Interviewer: What kind of surface does this binder cover?

Designer: A largely acidic patch of loops, strands and a helix on a bacterial integron gene cassette protein, with some arginines and hydrophobic side chains among the acids. All structures and binding effects here come from computation rather than measurement.

Interviewer: The target reads: MRVILRNPHADDGRDFQYSLTVGREYEVLGLCIDSFRLLNDKDEPILYDTCCFEVSDAAEPEFWVSHDSEEGERYAHPAEWSRPGYFEDWHDGVPAVVACFWRDLERLYPWTAAERRTRRCT

The starting 90-residue minibinder reads: MKSAEELGLMAVKILAKHYKKGGDKSIESIVEKLGAFIARSWAKAGIKPKLAIKRFEKFIKRLEKSGEVSPEVIESLKEIYEYLKEKYGQ

Each mutant is made from, and compared with, the best design so far, the template. What does Glu5Trp + Lys13Asn do?

Designer: Predicted affinity falls sharply, and the binder cannot be placed reliably. Both residues sit in its first helix. In the template, Glu5 forms a salt bridge with target Arg37 and a hydrogen bond to the Leu47 backbone, while Lys13 rests against target Asp12. Bulky, neutral tryptophan cannot supply that charge pairing, though either mutation could be responsible.

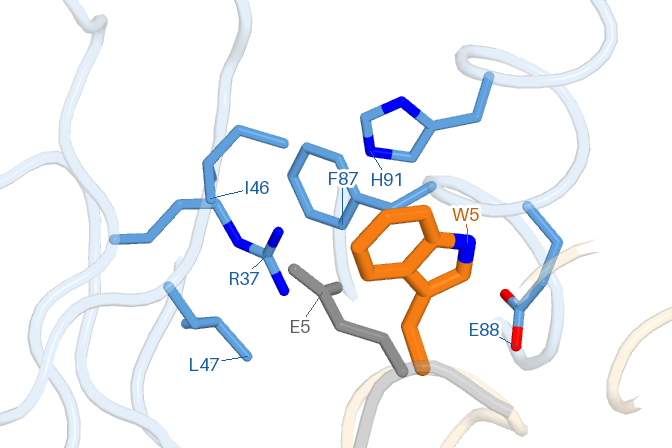
Glu5Trp near target Arg37, Leu47 and Glu88, with the old side chain gray, the new one orange and target residues blue. Only one of the repeated predictions is pictured each time, with dashes for its possible hydrogen bonds; the description keeps to bonds found in a majority of the models.

Interviewer: And Met1Ala + Glu68Arg?

Designer: It is predicted to be severely damaging, leaving no trustworthy complex. Binder Met1 only grazes the target, but loop residue Glu68 pairs with target Arg14 and hydrogen-bonds backbone to backbone with Asp15. Putting one arginine beside another is the likelier problem.

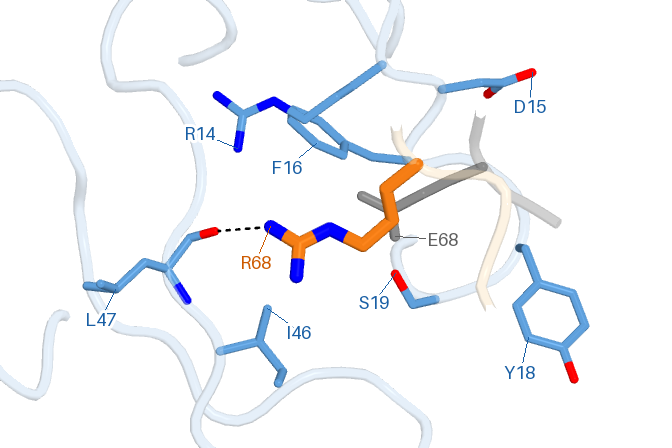
Glu68Arg beside target Arg14, Asp15 and Phe16.

Interviewer: What about Ser3His + Glu5Arg?

Designer: This mutant badly underperforms in silico, and its placement is uncertain. Binder Ser3, just before the first helix, lies against target Glu88, where histidine may be crowded. Arginine at position 5 would bring a positive charge toward target Arg37.

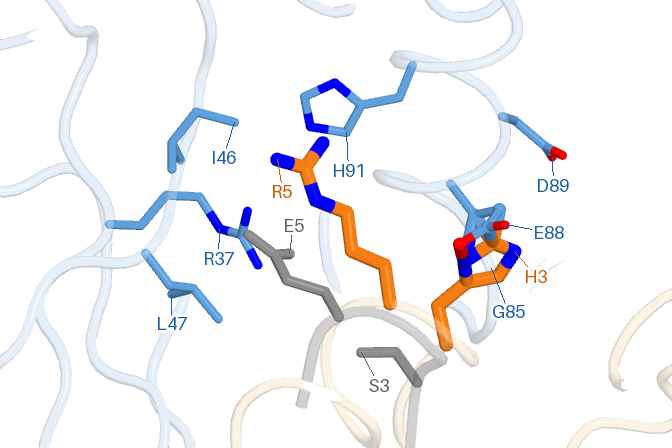
Glu5Arg + Ser3His near target Arg37, Leu47 and Glu88.

Interviewer: How does Glu6Asp + Ala16Val fare?

Designer: Predicted affinity drops steeply, with no dependable binding mode. In the first helix, Glu6 touches target Cys32 and hydrogen-bonds to Tyr75, which the shorter aspartate may not reach. Ala16 skims target Asp12 and Gly13, where branched valine might fit poorly.

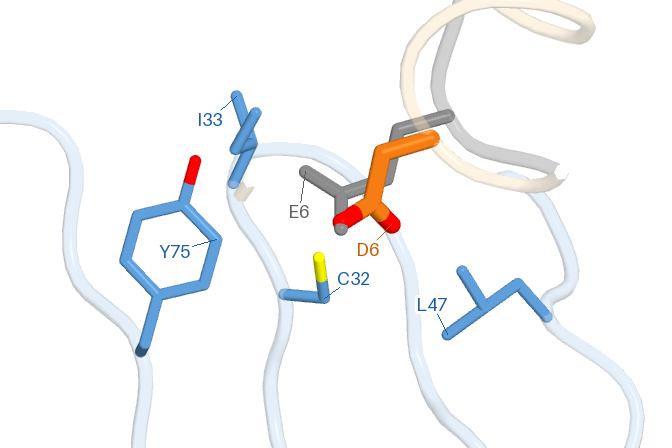
Glu6Asp near target Cys32, Ile33 and Tyr75.

Interviewer: And Ser3Met + Lys58Leu + Glu68Asp?

Designer: The combination is predicted to be very damaging, and no convincing complex emerges. Lys58, in the binder's third helix, forms a salt bridge with target Asp92 that leucine cannot make. The mutant also enlarges the residue beside target Glu88 and shortens the acid beside Arg14, so the causes are entangled.

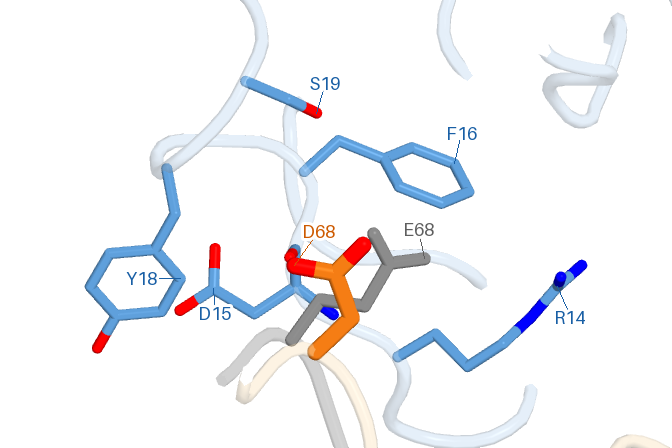
Glu68Asp near target Arg14, Asp15 and Ser19.

Interviewer: What happens with Ala4Phe + Arg62Glu + Glu68Asp?

Designer: It underperforms heavily in silico, without a reliable placement. Ala4, at the start of the first helix, hydrogen-bonds through its backbone to target Glu88. Arg62, in the third helix, leans on target His91. Glutamate there would approach an already acidic helix, one possible cost alongside the bulky phenylalanine and shortened residue 68.

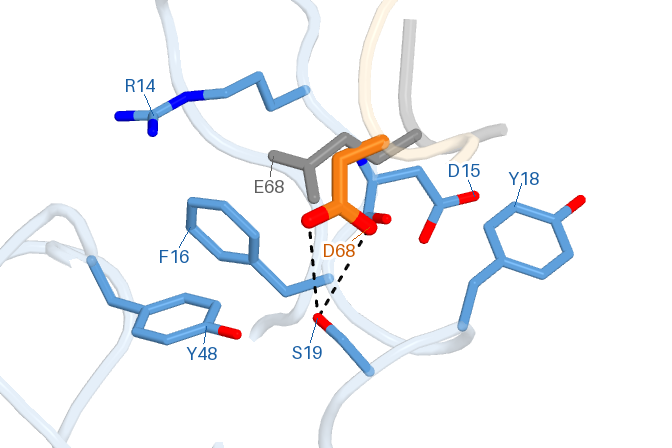
Glu68Asp with target Arg14, Phe16 and Tyr48.

Interviewer: How about Ala4Ile + Ala16Gly + Lys20Leu?

Designer: Predicted affinity rises, and this becomes the template. All three lie in the first helix. Ile4 keeps the backbone bond to target Glu88 and now nestles against that residue. Leu20 covers target Asp12 and Gly13, where lysine had no stable contact, while Gly16 only brushes Asp12. A closer fit at both ends of the helix may explain the gain.

Elsewhere, binder Ser3 and the Glu5 backbone gain hydrogen bonds to Glu88. Glu5 loses its bond to the Leu47 backbone, and the salt bridges from binder Arg55 to Glu88 and binder Glu68 to Arg14 disappear, so those seem dispensable.

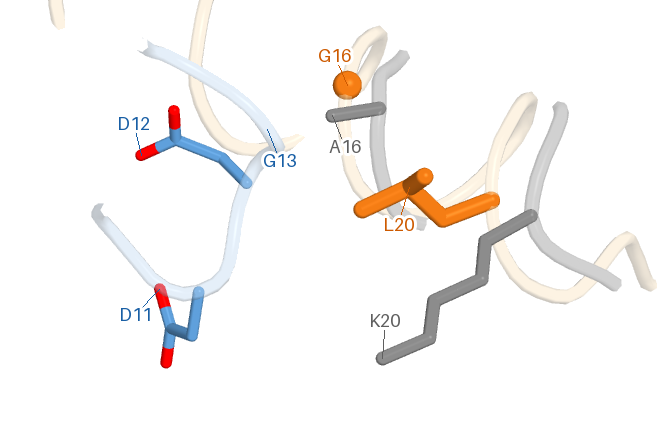
Lys20Leu + Ala16Gly beside target Asp11, Asp12 and Gly13.

Interviewer: What does Glu5Leu + Arg62Ser do?

Designer: It brings a large fall in predicted affinity. The binder shifts, and neither new residue holds on to the target. Leucine might seem a match for target Leu47, but it cannot pair with Arg37, and serine is probably too short to reach His91.

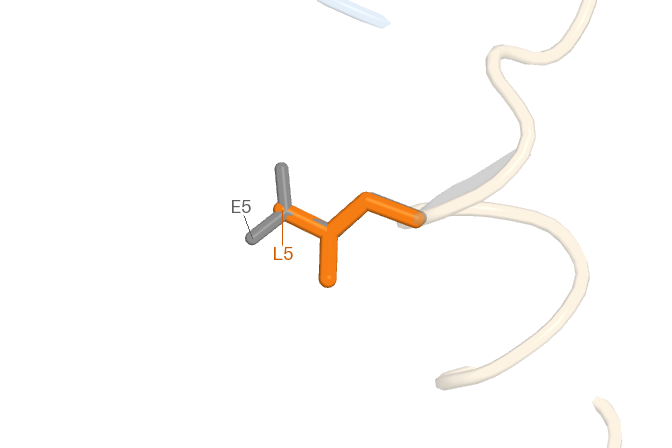
Glu5Leu, with the old binder overlaid on the new pose and no target residue near enough to draw.

Interviewer: And Glu5Arg + Glu68Tyr?

Designer: That is predicted to be highly damaging, with the binding mode unresolved. In this template, binder Glu68 lies against target Asp15, Phe16 and Tyr18 and hydrogen-bonds to Ser19. A rigid ring may not suit that niche, and the acid facing target Arg37 is removed too.

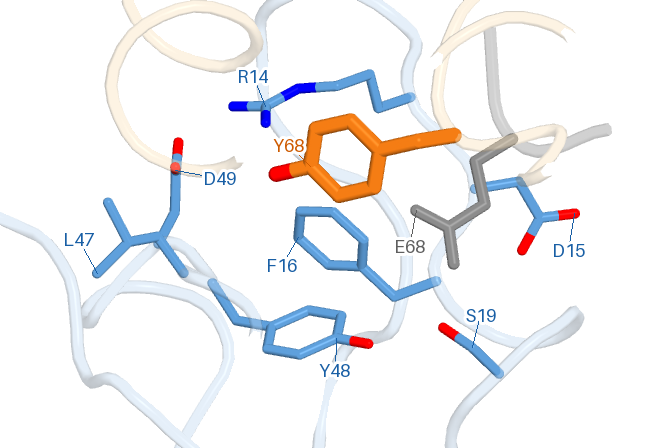
Glu68Tyr, overlaid on the earlier design's pose, near target Asp15, Phe16 and Ser19.

Interviewer: What about Ile4Val + Glu5Arg + Glu6Arg?

Designer: The mutant underperforms in silico. Val4 keeps the backbone bond to target Glu88 but loses isoleucine's snug contact. Arg5 lies against target Glu88 and His91 instead of Arg37 and Leu47, and Arg6 gives up the hydrogen bond to Tyr75. Binder Lys2 also loses its salt bridge to target Glu73. Arginine can evidently be accommodated at position 5 in the model, but the new contacts apparently do not repay the losses.

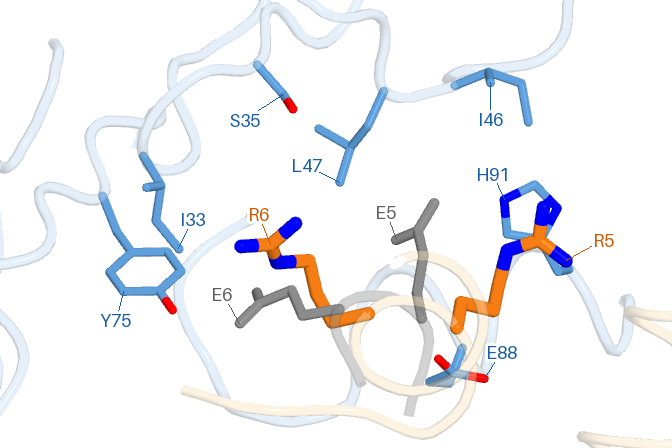
Glu5Arg + Glu6Arg among target Leu47, Tyr75, Glu88 and His91.

Interviewer: How does Glu5Lys + Glu68Asp + Val69His do?

Designer: Predicted affinity plunges, and no credible complex forms. Lysine cannot pair with target Arg37, aspartate may fall short of Ser19, and histidine replaces a loop valine that rests on Arg14. Any of these could contribute.

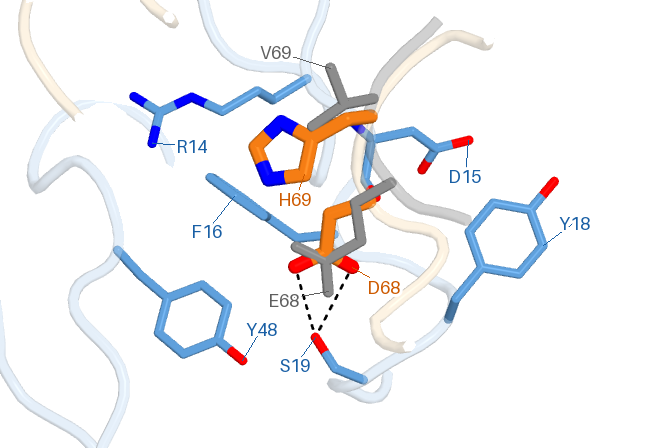
Glu68Asp + Val69His near target Arg14, Asp15 and Ser19.

Interviewer: And Lys13Arg + Ser70Pro?

Designer: The pair is predicted to be advantageous and is carried forward as the template. Binder Lys13 was bridging to target Asp34 and Asp49. Arginine keeps the Asp49 bridge and hydrogen-bonds to Ser35, though it too sits near the like charge of target Arg14. Loop residue Pro70 settles against target Gly13 and Arg14, where serine had no lasting contact. Proline may also steady the loop, as binder Glu68 gains a bond to the Ser19 backbone.

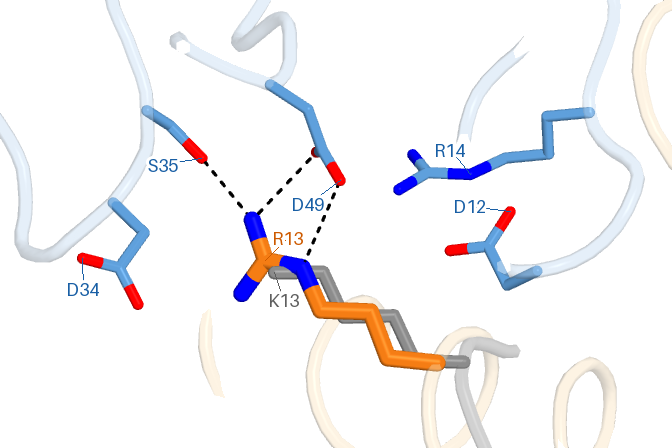
Lys13Arg near target Arg14, Asp34, Ser35 and Asp49.

Interviewer: What comes of Val12Ile + Arg13Lys + Lys58Arg?

Designer: It is predicted to be tolerated, with about the same result, so the template stays. Ile12 in the first helix touches target Arg14 as valine does, and Arg58 preserves the bridge to Asp92. Lys13 trades the Ser35 bond for a bridge to Asp34. This suggests either base serves at position 13, and that Pro70 may account for more of the previous gain.

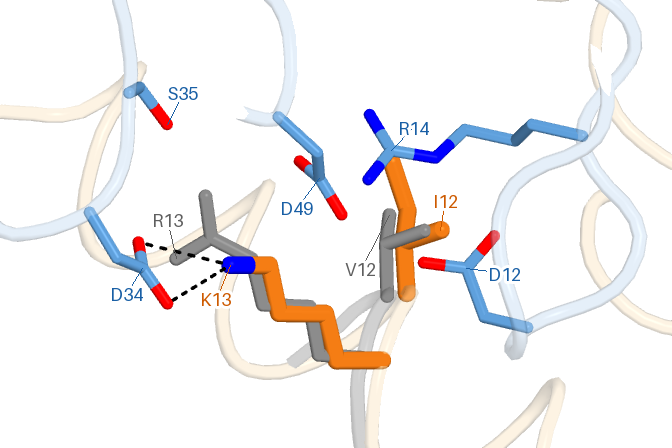
Arg13Lys + Val12Ile near target Arg14, Asp34 and Asp49.

Interviewer: And Glu5Met + Gly67Asp?

Designer: A steep loss of predicted affinity follows. The binder moves, and neither Met5 nor loop residue Asp67 stays in contact, whereas Gly67 grazed target Tyr18. Besides the Arg37 bridge, the bond from binder Glu6 to Tyr75 goes, as does the bridge from Lys44, in the binder's second helix, to target Glu70. As with leucine, a hydrophobic residue 5 seems a poor substitute for the acid.

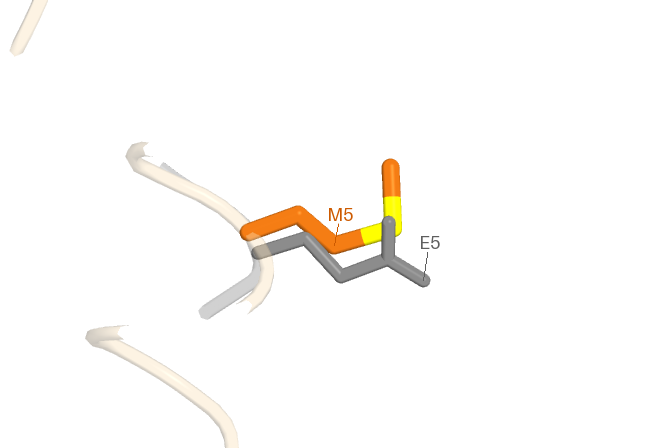
Glu5Met, with the old binder superposed on the new pose and no target residue within drawing range.

Interviewer: What about Arg13Tyr + Arg62Asn + Glu68Tyr?

Designer: It greatly underperforms in silico, and its position on the target is unclear. Tyrosine at 13 cannot form the salt bridge to target Asp49, asparagine may not reach His91, and the glutamate bonded to Ser19 is gone. Their separate costs are unknown.

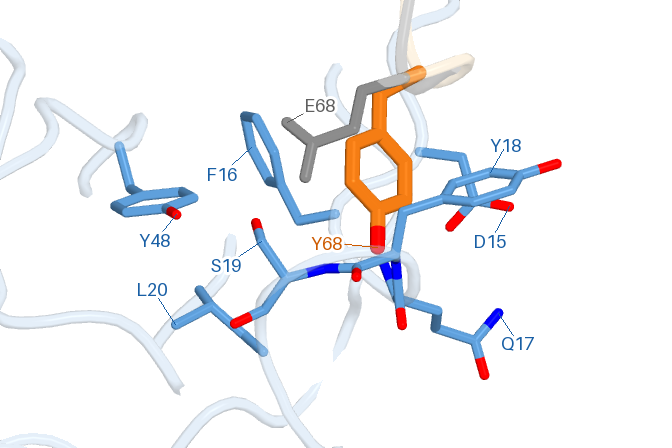
Glu68Tyr, superposed on the earlier design's pose, near target Phe16, Tyr18 and Ser19.

Interviewer: How does Arg55Leu + Ser66Arg fare?

Designer: Predicted affinity falls. Both sit in the third helix. Arg55 lies against target Glu88 and bridges to Asp89 and Asp92, whereas leucine only brushes Asp92. Ser66 skimmed target Tyr18, and Arg66 reaches Ile46 instead, but that apparently does not offset the lost charge pairing. Binder Glu68 also loses its bond to the Ser19 backbone.

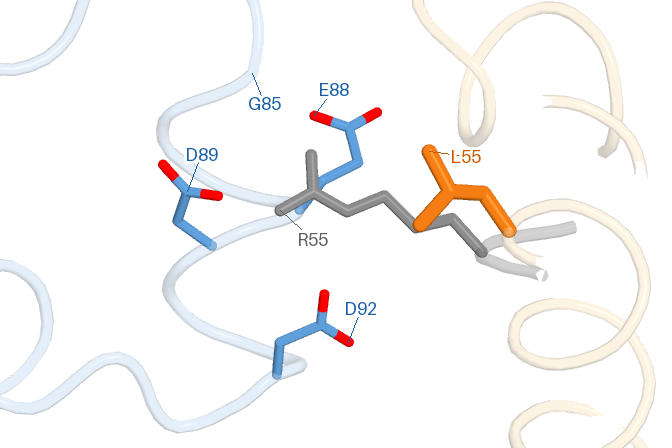
Arg55Leu facing target Glu88, Asp89 and Asp92.

Interviewer: And Leu9Asp + Lys17Leu + Glu68Tyr?

Designer: The mutant is predicted to be strongly damaging. In the first helix, Asp9 gains a salt bridge to target Arg14 but abandons leucine's hydrophobic contact with Leu47. Leu17 still touches target Asp12 but lacks lysine's bridge to Asp11. Tyr68 keeps the backbone bond to Asp15 and lies against Arg14 and Phe16, yet loses the bonds to Ser19. The new salt bridge seems poor compensation.

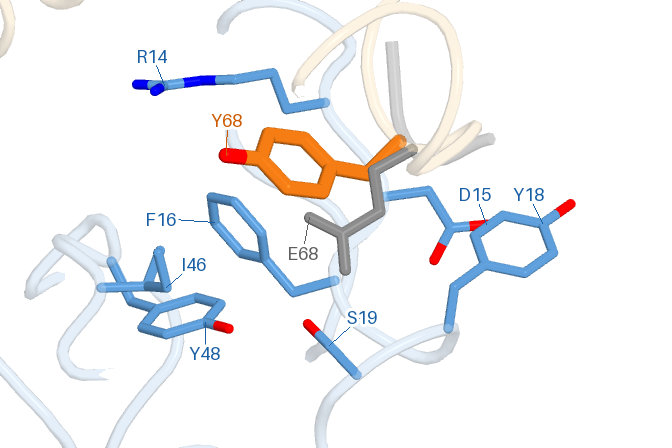
Glu68Tyr among target Arg14, Asp15, Phe16 and Ser19.

Interviewer: Which design comes out best overall?

Designer: The template carrying Ala4Ile + Lys13Arg + Ala16Gly + Lys20Leu + Ser70Pro. It far outperforms the start in silico, and its interface is modelled with confidence.

Its sequence is: MKSIEELGLMAVRILGKHYLKGGDKSIESIVEKLGAFIARSWAKAGIKPKLAIKRFEKFIKRLEKSGEVPPEVIESLKEIYEYLKEKYGQ

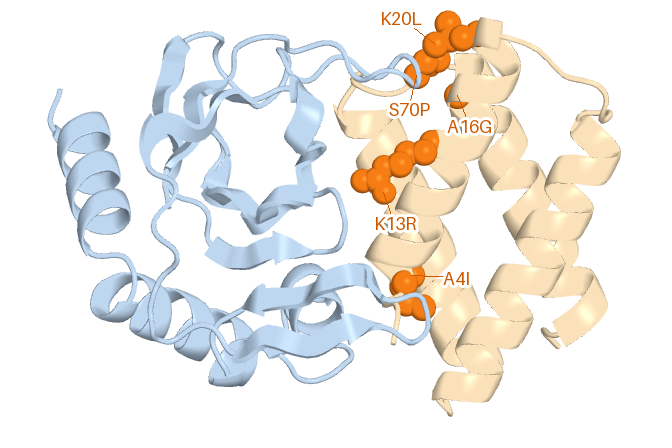
The whole final complex, with the target pale blue, the binder pale orange and side chains differing from the start as orange spheres.

Interviewer: So what does this target want from a binder?

Designer: The predictions favor glutamate at binder position 5 for target Arg37, at 6 for Tyr75, and at 68 for the loop from Asp15 to Ser19. They favor bases facing the target's acids: lysine or arginine at 13 for Asp49 and at 58 for Asp92, Lys17 for Asp11, and Arg55 for Asp89 and Asp92. Close-fitting nonpolar residues complete the interface, with Ile4 against Glu88, Leu9 against Leu47, Leu20 against Asp12 and Pro70 against Gly13 and Arg14.

Since every mutant combines mutations, these preferences are inferences. The predictions argue against stripping those positive charges, or replacing the binder's Arg62 beside His91 with a shorter residue. Above all, they disfavor replacing Glu5 or Glu68, even with aspartate at 68, however acidic the target looks overall.